# Reading a Nanobody Interface, One Replacement at a Time

The target is a DNA base-flipping protein, shown here as a single chain that may be only one domain of it. The binder is a nanobody, a small antibody domain that usually grips its target through three loops, CDR1, CDR2 and CDR3. Residues in both chains are numbered sequentially along the sequences shown.

Target sequence: MQEFILHETNKSQFWLVLKQILSTGKRWRIKISEYREKRSLPQNSLMWKWNTEIADQLSATGVDRFTDEEVHEWLKDMYCPATPVTVFGMTRYVKSTRQLDIGEMHKYLTDIDQWAHQKGLRLTIPDNCEYLDLKRRQEE

Starting nanobody: QVQLQESGGGLVQPGGSLRLSCAASGSISRFFAMGWYRQPPGKQREWVATIFRSGLIFYADSVKGRFAISRDNAKNTVYLQMNDLKPEDTAVYYCNAKRRGISSWGQGTQVTVSS

Co-folded model of the target and the binder:
């Protein structure tokens, strides 16, 4: 065992690891430090990478040119949930990716990924990005 | 400023058809995308279909194979042919047109699918 990343959801597994090493009859030294993940490509950065990739591929199908900002506005209308924002005591619903929490943004990116795949558009998924990290956690 | 006016909504039986029209006050050839959205009762507005200036078309999975979007640049009109209508298609249908930095919406037309 090289490393165990302890979290609220895996306490029982950590206890099993402790039981196993204690059963050897050996004395163990345990060092504990705060886990800090390497910075991965943030969801917002991946979103803009995909907006650019989609815009380029749509532009290649004809004489029209599309920008990543145009794609962004179009995809928001398609998949971005409206979130409440309070302005002067009134609730308004806006479609803004800046208002999404991590889970909502992950769903938004997942919807785009699925749509692009169905339409034969290619999206790059970097090996070290938050989108992949979140997908792996969902398998647990 | 382009103004969009939807028409063609109404009450229809399940399995029936309707054709929605979206008339624009100016040339639609300048918009990079035009489309249809719908707001079912008590729900948020959801995407239905998009037609790009290039002619490329996309549909939401829930309407694929039943709905057809088209446009007539000479009439500055976008259409949504809705076939095999189901009760879940009941909604206010909105036309949308997008050009650089600007998104225009119509006022909507009611479609009700009911026995």
């Amino acid at each position: 065992m090289q490393e165990f990343i302890l979290h609220e959801t895996n306490k029982s597994q950590f206890w099993l690891v402790l039981k196993q090493i204690l059963s050897t009859g050996k004395r163990w030294r345990i060092k504990i430090s705060e886990y800090r993940e390497k910075r991965s490509l943030p969801q917002n950065s991946l979103m803009w990478k995909w907006n650019t990739e989609i815009a380029d591929q749509l532009s290649a199908t004809g004489v029209d040119r599309f920008t990543d900002e145009e794609v962004h506005e179009w995809l928001k209308d398609m998949y971005c949930p409206a979130t409440p924002v309070t302005v002067f005591g009134m609730t308004r619903y806006v479609k803004s990716t800046r208002q999404l929490d991590i889970g909502e943004m992950h769903k938004y990116l997942t919807d785009i990924d699925q749509w692009a795949h169905q339409k034969g558009l290619r999206l790059t998924i970097p090996d070290n990005c938050e989108y992949l990290d979140l997908k792996r956690r969902q398998e647990e | 400023q382009v103004q969009l006016q939807e028409s063609g909504g109404g009450l229809v039986q399940p399995g029936g058809s309707l054709r929605l029209s979206c008339a624009a006050s100016g040339s639609i050839s300048r918009f990079f995308a035009m489309g249809w959205y719908r707001q079912p009762p008590g729900k948020q507005r959801e995407w239905v279909a998009t037609i790009f200036r290039s002619g490329l078309i996309f549909y939401a999975d829930s309407v694929k194979g039943r709905f057809a979007i088209s446009r007539d640049n000479a009439k500055n009109t976008v259409y949504l042919q809705m076939n095999d209508l189901k009760p879940e298609d009941t909604a206010v249908y909105y036309c949308n047109a997008k050009r650089r930095g600007i998104s225009s919406w119509g006022q909507g037309t009611q479609v009700t699918v009911s026995s």

Every structure here, and every rise, fall or lack of change in affinity, is a computer estimate and not a laboratory measurement.

In the starting model, the nanobody sits on a patch built from target helices and a nearby loop. The patch mixes greasy residues (Leu58, Phe66, Trp74, Met78, Trp115) with acidic ones (Asp64, Glu70, Glu73, Asp77) and the basic Lys119. The binder's CDR2 does much of the work: Phe52 and Phe58 lie against the greasy surface, Thr50 hydrogen-bonds to Trp74, and Arg53 forms a salt bridge with Asp64. Phe32 in CDR1 rests on Phe66 and Glu70, while Lys98 in CDR3 pairs with Asp77.

Each step below changes the template, meaning the best design so far. A replacement is carried forward only if the predictions rank the new design above it.

## Step 1: Phe32, Phe58 and Ser103

The replacements are Phe32 to Met, Phe58 to Ile and Ser103 to Arg. Predicted affinity is much lower, so the starting design remains the template. There, Phe32 covers Phe66 and Glu70, Phe58 touches Leu58, Trp74, Trp115 and Lys119, and Ser103 only grazes Asp77. With all three changed, the model finds no reliable placement on the target. Losing two aromatic rings from a greasy surface may contribute, but the three effects cannot be separated.

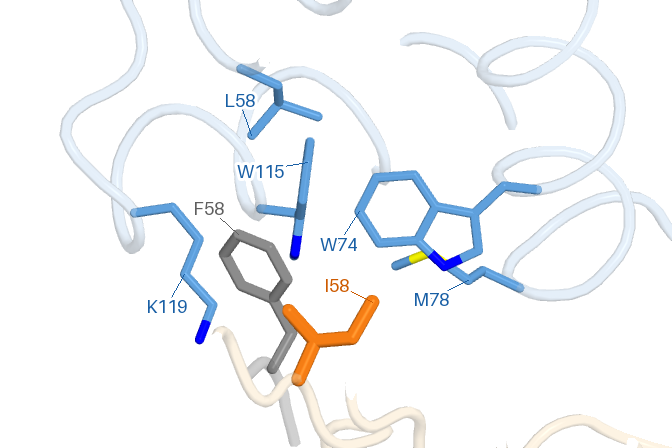
Binder Phe58 to Ile, old side chain in gray and new one in orange, beside target residues Leu58, Trp74, Met78, Trp115 and Lys119 in blue. Throughout, dashed lines are the polar contacts of just the one model drawn; only those that persist from model to model count as bonds in the text.

## Step 2: Phe52

Phe52 to Glu, in CDR2, is the only replacement. It leaves predicted affinity far below the template's, and the template stands. Phe52 packs against the target's Leu58, Phe66 and Trp74; with Glu there, no dependable binding pose emerges. A likely reason is that a negatively charged side chain is a poor match for three greasy neighbors.

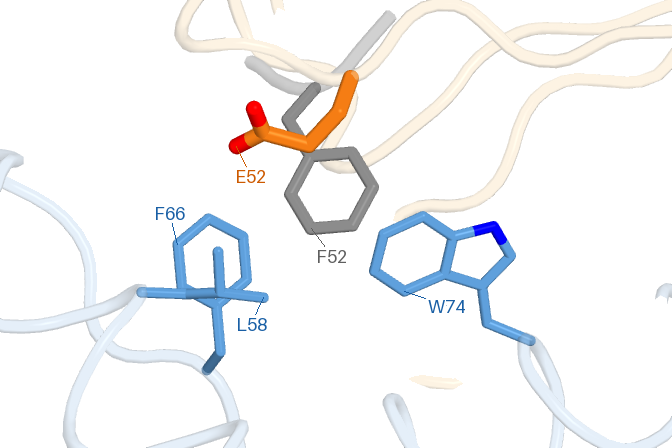
Binder Phe52 to Glu, with target residues Leu58, Phe66 and Trp74.

## Step 3: Phe32

Here Phe32 to Leu stands alone in CDR1. Predicted affinity is lower, though not drastically, and the template is unchanged. Leu32 still rests on Glu70 but no longer reaches Phe66. Elsewhere, Thr50 stops packing on Trp74, Phe52 leaves Leu58 and Lys98 stops packing on Asp77, while Tyr37 gains a hydrogen bond to Asp77. Leucine is smaller than phenylalanine and has no ring, which may make it a weaker support for this region.

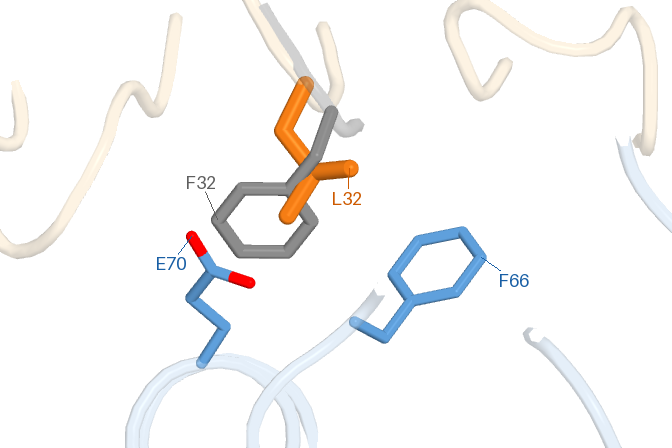
Binder Phe32 to Leu, with target residues Phe66 and Glu70.

## Step 4: Ser54, Phe58 and Arg100

Ser54 to Gly and Phe58 to Met fall in CDR2, and Arg100 to Lys in CDR3. Together they give higher predicted affinity, and this design becomes the template. Gly54 keeps the backbone hydrogen bond to Asp64. Met58 gives up Leu58 but holds Trp74, Trp115 and Lys119. Residue 100 goes from grazing Glu70 to no lasting contact.

Around them, Trp47 now packs on Trp74, Tyr59 gains a backbone hydrogen bond to Lys119, and Asp61 forms a salt bridge with Lys119. Phe32 loses Phe66, and Phe52 loses Leu58. Methionine is greasy and flexible, which may suit the site, but the gain belongs to the trio.

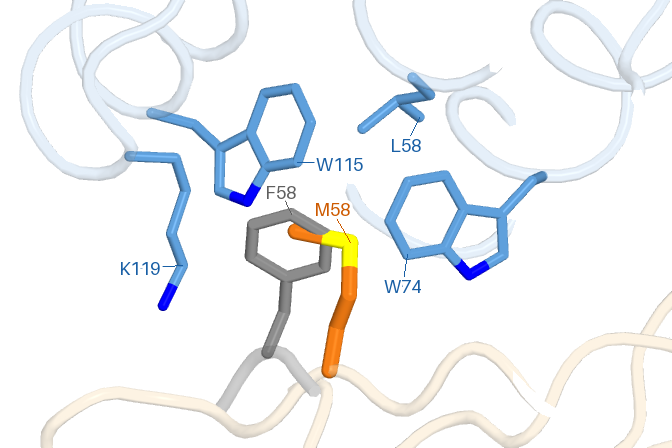
Binder Phe58 to Met, with target residues Leu58, Trp74, Trp115 and Lys119.

## Step 5: Thr50, Arg53 and Lys100

This step combines Thr50 to Ser, Arg53 to Gln and Lys100 to Gly. The result is a much lower predicted affinity, and the template stays. In it, Thr50 packs on and hydrogen-bonds to Trp74, while Arg53 forms a salt bridge with Glu70 and hydrogen-bonds to the backbone of Arg65. Lys100 has no lasting contact. The changed design has no trustworthy pose. Glutamine is uncharged and cannot replace arginine's salt bridge, a plausible part of the loss.

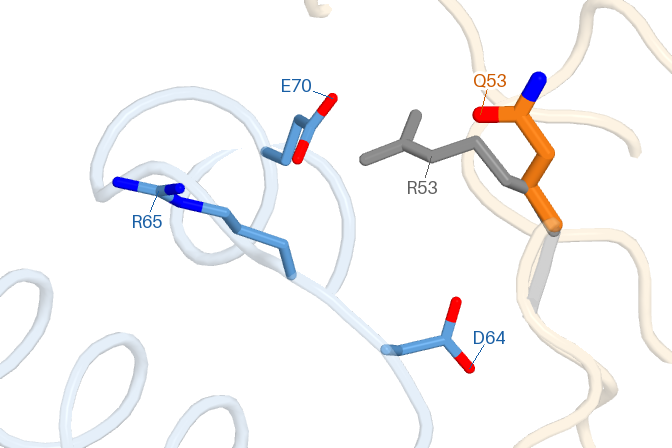
Binder Arg53 to Gln, laid onto the earlier design's pose, with target residues Asp64, Arg65 and Glu70.

## Step 6: Phe32, Thr50 and Phe52

Phe32 to Glu, Thr50 to Tyr and Phe52 to Met arrive together. Predicted affinity drops sharply, leaving the template in place. Before the change, Phe32 lies on Glu70, Thr50 engages Trp74, and Phe52 covers Phe66 and Trp74. Afterwards the model cannot place the binder with confidence. Glu32 would put a negative charge near the target's acidic Glu70, where repulsion is likely, though the other two replacements may matter as much.

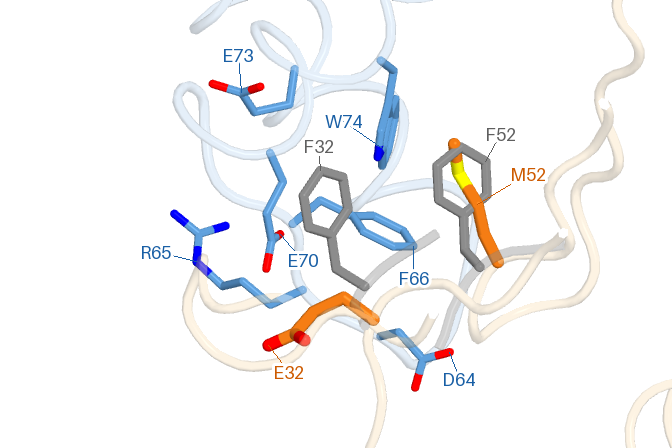
Binder Phe32 to Glu and Phe52 to Met, with target residues Asp64, Arg65, Phe66, Glu70, Glu73 and Trp74.

## Step 7: Gly54, Leu56 and Ile102

The replacements are Gly54 to Ser and Leu56 to Thr in CDR2, plus Ile102 to Val in CDR3. The template survives, because predicted affinity is again much lower. Ser54 packs on Phe66 but loses the backbone hydrogen bond to Asp64. Leu56 had its own backbone bond to Asp64 and packed on Phe66; Thr56 merely brushes Thr61. Residue 102 has no lasting contact in either version.

Trp47 also leaves Trp74, and Lys64 sits close to the like-charged Lys119. Threonine is smaller and more polar than leucine, which may weaken the hold on Phe66.

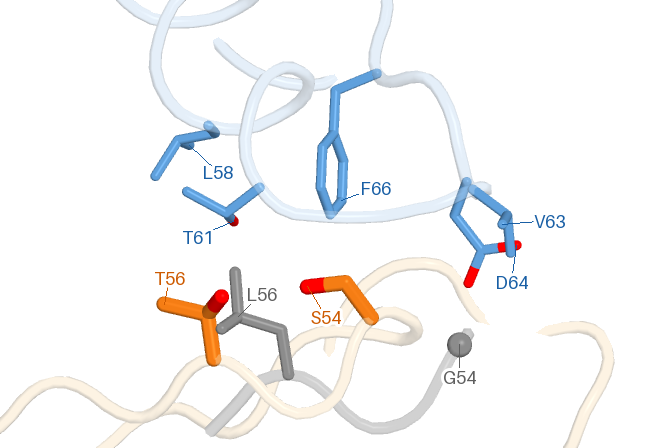
Binder Leu56 to Thr and Gly54 to Ser, with target residues Leu58, Thr61, Val63, Asp64 and Phe66.

## Step 8: Phe32, Arg53 and Leu56

Phe32 to Met is joined by Arg53 to Thr and Leu56 to Lys. Predicted affinity falls a long way, and the template is kept. The positions at stake are Phe32 on Glu70, Arg53 with its links to Glu70 and Arg65, and Leu56 on Asp64 and Phe66. None of these contacts can be traced in the new design, which lacks a reliable pose. Threonine has no charge to pair with Glu70, one possible cause among three.

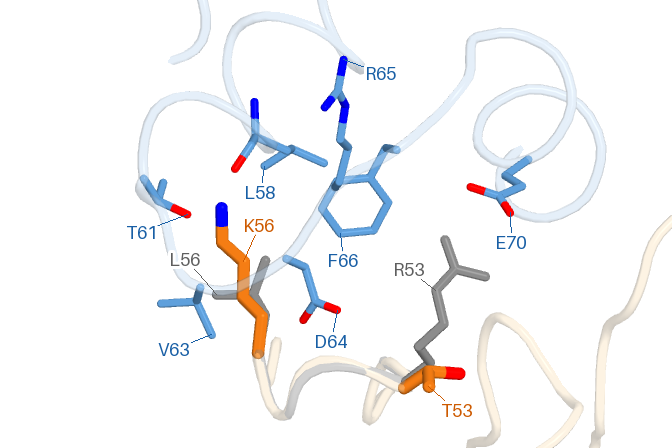
Binder Leu56 to Lys and Arg53 to Thr, laid onto the earlier design's pose, with target residues Leu58, Thr61, Val63, Asp64, Arg65, Phe66 and Glu70.

## Step 9: Phe32, Phe52 and Asn96

Now come Phe32 to Lys, Phe52 to Ser and, in CDR3, Asn96 to Pro. The design ranks far below the template in predicted affinity and is not carried forward. Phe32 rests on Glu70, Phe52 packs on Phe66 and Trp74, and Asn96 only skims Asp77. The new combination yields no convincing pose. Serine is small and polar, so it probably covers the greasy pair poorly. Lys32 might have been expected to attract Glu70, but any such benefit does not rescue the group.

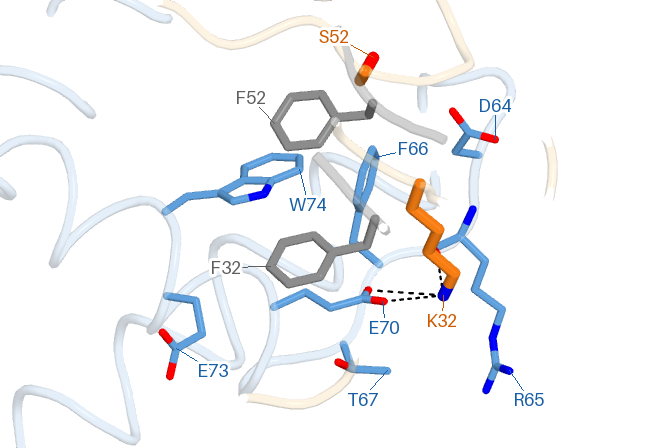
Binder Phe32 to Lys and Phe52 to Ser, with target residues Asp64, Arg65, Phe66, Thr67, Glu70, Glu73 and Trp74.

## Step 10: Gly54

Gly54 to Ala is a single replacement that adds one methyl group. Predicted affinity is lower, and glycine stays in the template. Ala54 packs on Val63 and Asp64, but the backbone hydrogen bond to Asp64 disappears. The extra bulk may disturb the close approach there.

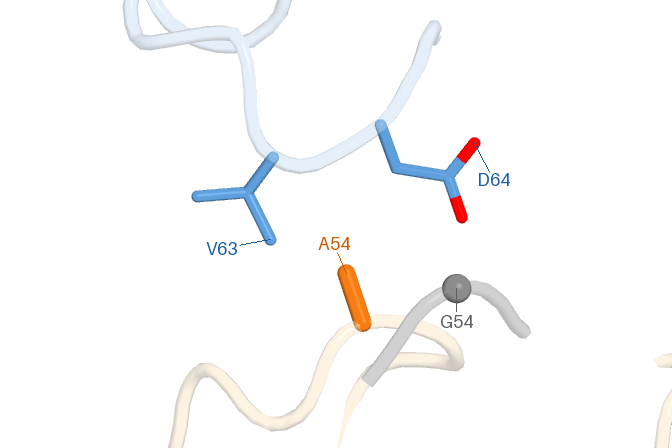
Binder Gly54 to Ala, with target residues Val63 and Asp64.

## Step 11: Phe52, Met58 and Gly101

Phe52 to Trp, Met58 to Asn and Gly101 to Asn make up this step. Predicted affinity is much lower than the template's, which remains in use. Phe52 packs on Phe66 and Trp74, Met58 on Trp74, Trp115 and Lys119, and Gly101 has no lasting contact. After the change, the binder's position is uncertain. Trp52 keeps aromatic character but is bulkier, while Asn58 swaps a greasy side chain for a polar one; either could hurt.

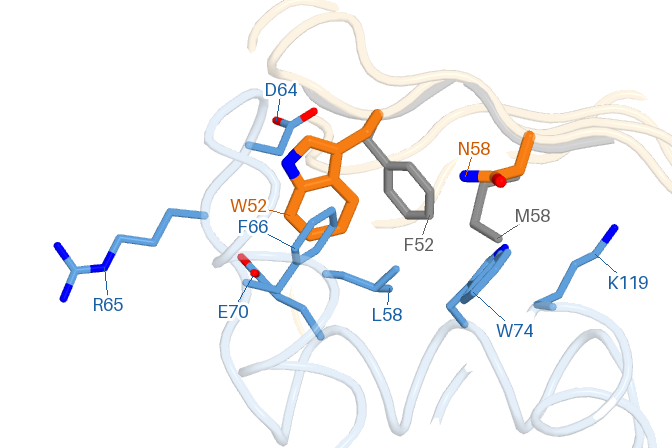
Binder Phe52 to Trp and Met58 to Asn, laid onto the earlier design's pose, with target residues Leu58, Asp64, Arg65, Phe66, Glu70, Trp74 and Lys119.

## Step 12: Arg53 and Leu56

Two CDR2 replacements, Arg53 to Pro and Leu56 to Ser, are made together. They bring a steep drop in predicted affinity, so the template holds. Arg53's salt bridge with Glu70 and Leu56's packing on Phe66 are both at risk, and no dependable pose replaces them. Proline has no charge and serine little greasy surface, which fits the loss without dividing the blame.

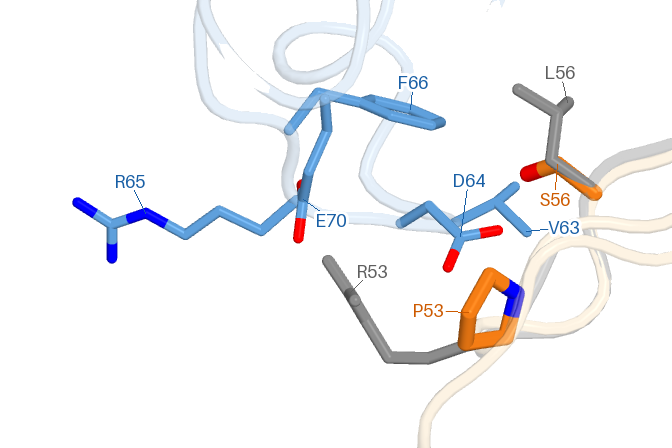
Binder Arg53 to Pro and Leu56 to Ser, laid onto the earlier design's pose, with target residues Val63, Asp64, Arg65, Phe66 and Glu70.

## Step 13: Phe52

Phe52 to Asn is tested alone. Predicted affinity is far lower, and Phe52 remains in the template. Asn52 still touches Phe66 and Trp74, yet the whole binder shifts. Thr50 loses its hydrogen bond to Trp74, Gly54 its backbone bond to Asp64, and Trp47 its packing on Trp74. New contacts appear: Tyr37 hydrogen-bonds to Asp77, Gln44 packs on Tyr93 and Leu56 on Trp74. A small polar side chain probably anchors this greasy spot less well than a ring.

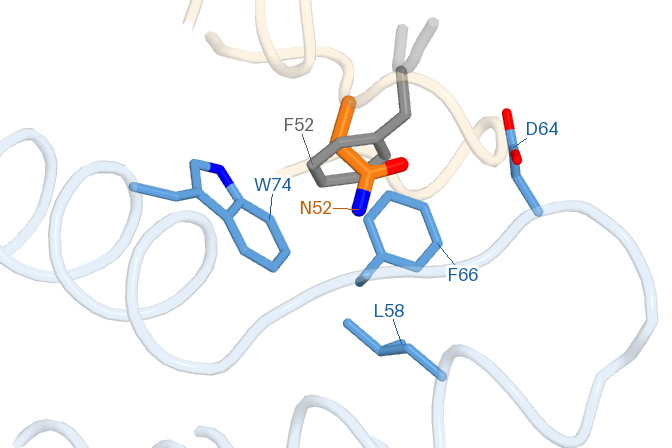
Binder Phe52 to Asn, with target residues Leu58, Asp64, Phe66 and Trp74.

## Step 14: Ile57 and Lys98

Ile57 to Leu in CDR2 accompanies Lys98 to Leu in CDR3. Predicted affinity is higher, and the pair enters the template. Residue 57 has no lasting target contact before or after. Leu98 gives up the salt bridge with Asp77 but still packs on Glu73 and Trp74. Asn96 now hydrogen-bonds to Asp77, and Phe32 packs on Phe66 and Trp74, while Gly54 loses its backbone bond to Asp64. Leucine's greasy side chain may suit Trp74, though the two replacements are not separated.

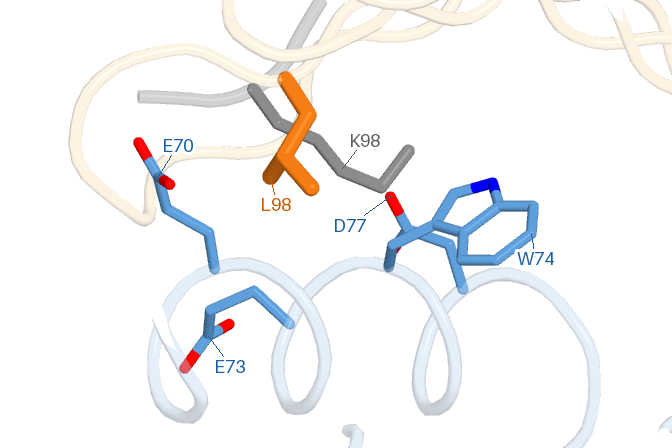
Binder Lys98 to Leu, with target residues Glu70, Glu73, Trp74 and Asp77.

## Step 15: Arg30

Arg30 to Ser, in CDR1, is the sole replacement. It raises predicted affinity, and Ser30 joins the template. Neither side chain has a lasting contact with the target. The differences lie in CDR2, where Gly54, Gly55 and Leu56 all make backbone hydrogen bonds to Asp64. In exchange, Arg53 loses its packing and salt bridge with Asp64, and Phe32 leaves Trp74. The contacts do not show how residue 30 would cause this.

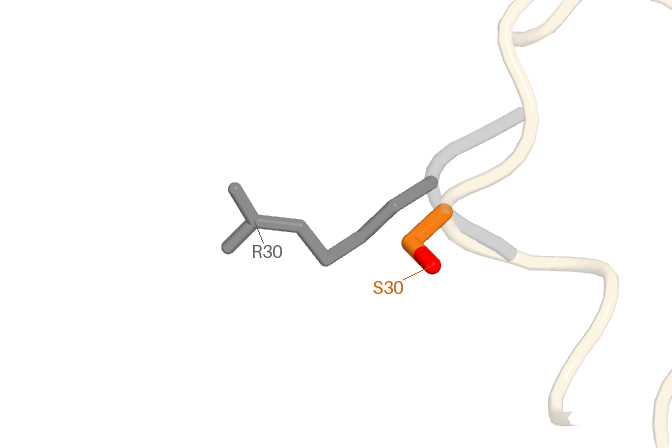
Binder Arg30 to Ser, with no target residue close enough to be drawn.

## Step 16: Phe32, Gly54 and Leu98

This step brings Phe32 to Tyr, Gly54 to Arg and Leu98 to Ala. Predicted affinity is much lower, and the template is retained. Tyr32 hydrogen-bonds to the backbone of Glu70 and Trp74 but loses Phe66. Arg54 keeps its backbone bond to Asp64 and also packs on that residue. Ala98 loses Glu73 and Trp74, only grazing Asp77.

Nearby, Trp47 leaves Trp74, and Met58 trades Lys119 for Leu58. Alanine's short side chain offers less surface than leucine's, a possible contributor that the group cannot isolate.

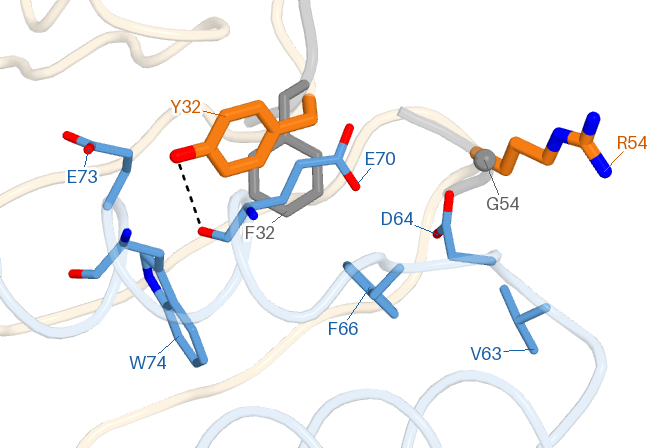
Binder Phe32 to Tyr and Gly54 to Arg, with target residues Val63, Asp64, Phe66, Glu70, Glu73 and Trp74.

## The final design

The best design overall is the one from step 15, and its predicted affinity is much higher than the starting design's. It carries Ser30, Gly54, Leu57, Met58, Leu98 and Lys100.

Final nanobody: QVQLQESGGGLVQPGGSLRLSCAASGSISSFFAMGWYRQPPGKQREWVATIFRGGLLMYADSVKGRFAISRDNAKNTVYLQMNDLKPEDTAVYYCNALRKGISSWGQGTQVTVSS

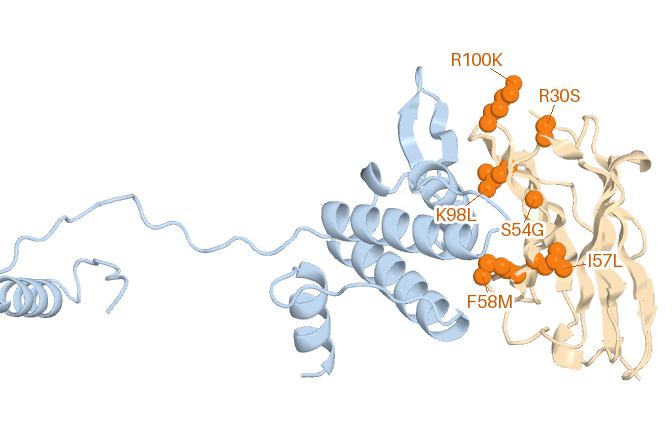
The final complex, target in pale blue and binder in pale orange, with side chains that differ from the start as orange spheres.

## What this target wants from a binder

The predictions favor a greasy core facing Phe66 and Trp74. Position 52 gives the clearest lesson: keep phenylalanine, since Glu and Asn each fail badly on their own, and Met, Ser and Trp appear only in groups that fail. At position 32, phenylalanine is also preferred; Leu alone is worse, while the evidence against Met, Glu, Lys and Tyr comes from combinations.

Around that core, Met58 and Leu98 appear in favored designs and offer greasy contact with Trp74, but each arrived with other replacements. Leu56 is best kept for its packing on Phe66, with the same caution: Thr, Lys and Ser were all tried in company. Thr50, which both packs on and hydrogen-bonds to Trp74, is likewise a sensible residue to retain.

Charge works best where it has a partner. Arg53 pairs with Glu70, and Asp61 with Lys119; every group that removes Arg53 does much worse, though none isolates it. Position 54 favors glycine over alanine in a direct comparison, beside a loop where backbone hydrogen bonds to Asp64 recur. Position 30 favors serine over arginine, for reasons the contacts leave open.

The main things to avoid are acidic or small polar side chains at position 52, added bulk at position 54, and the assumption that one new contact makes up for a disturbed interface.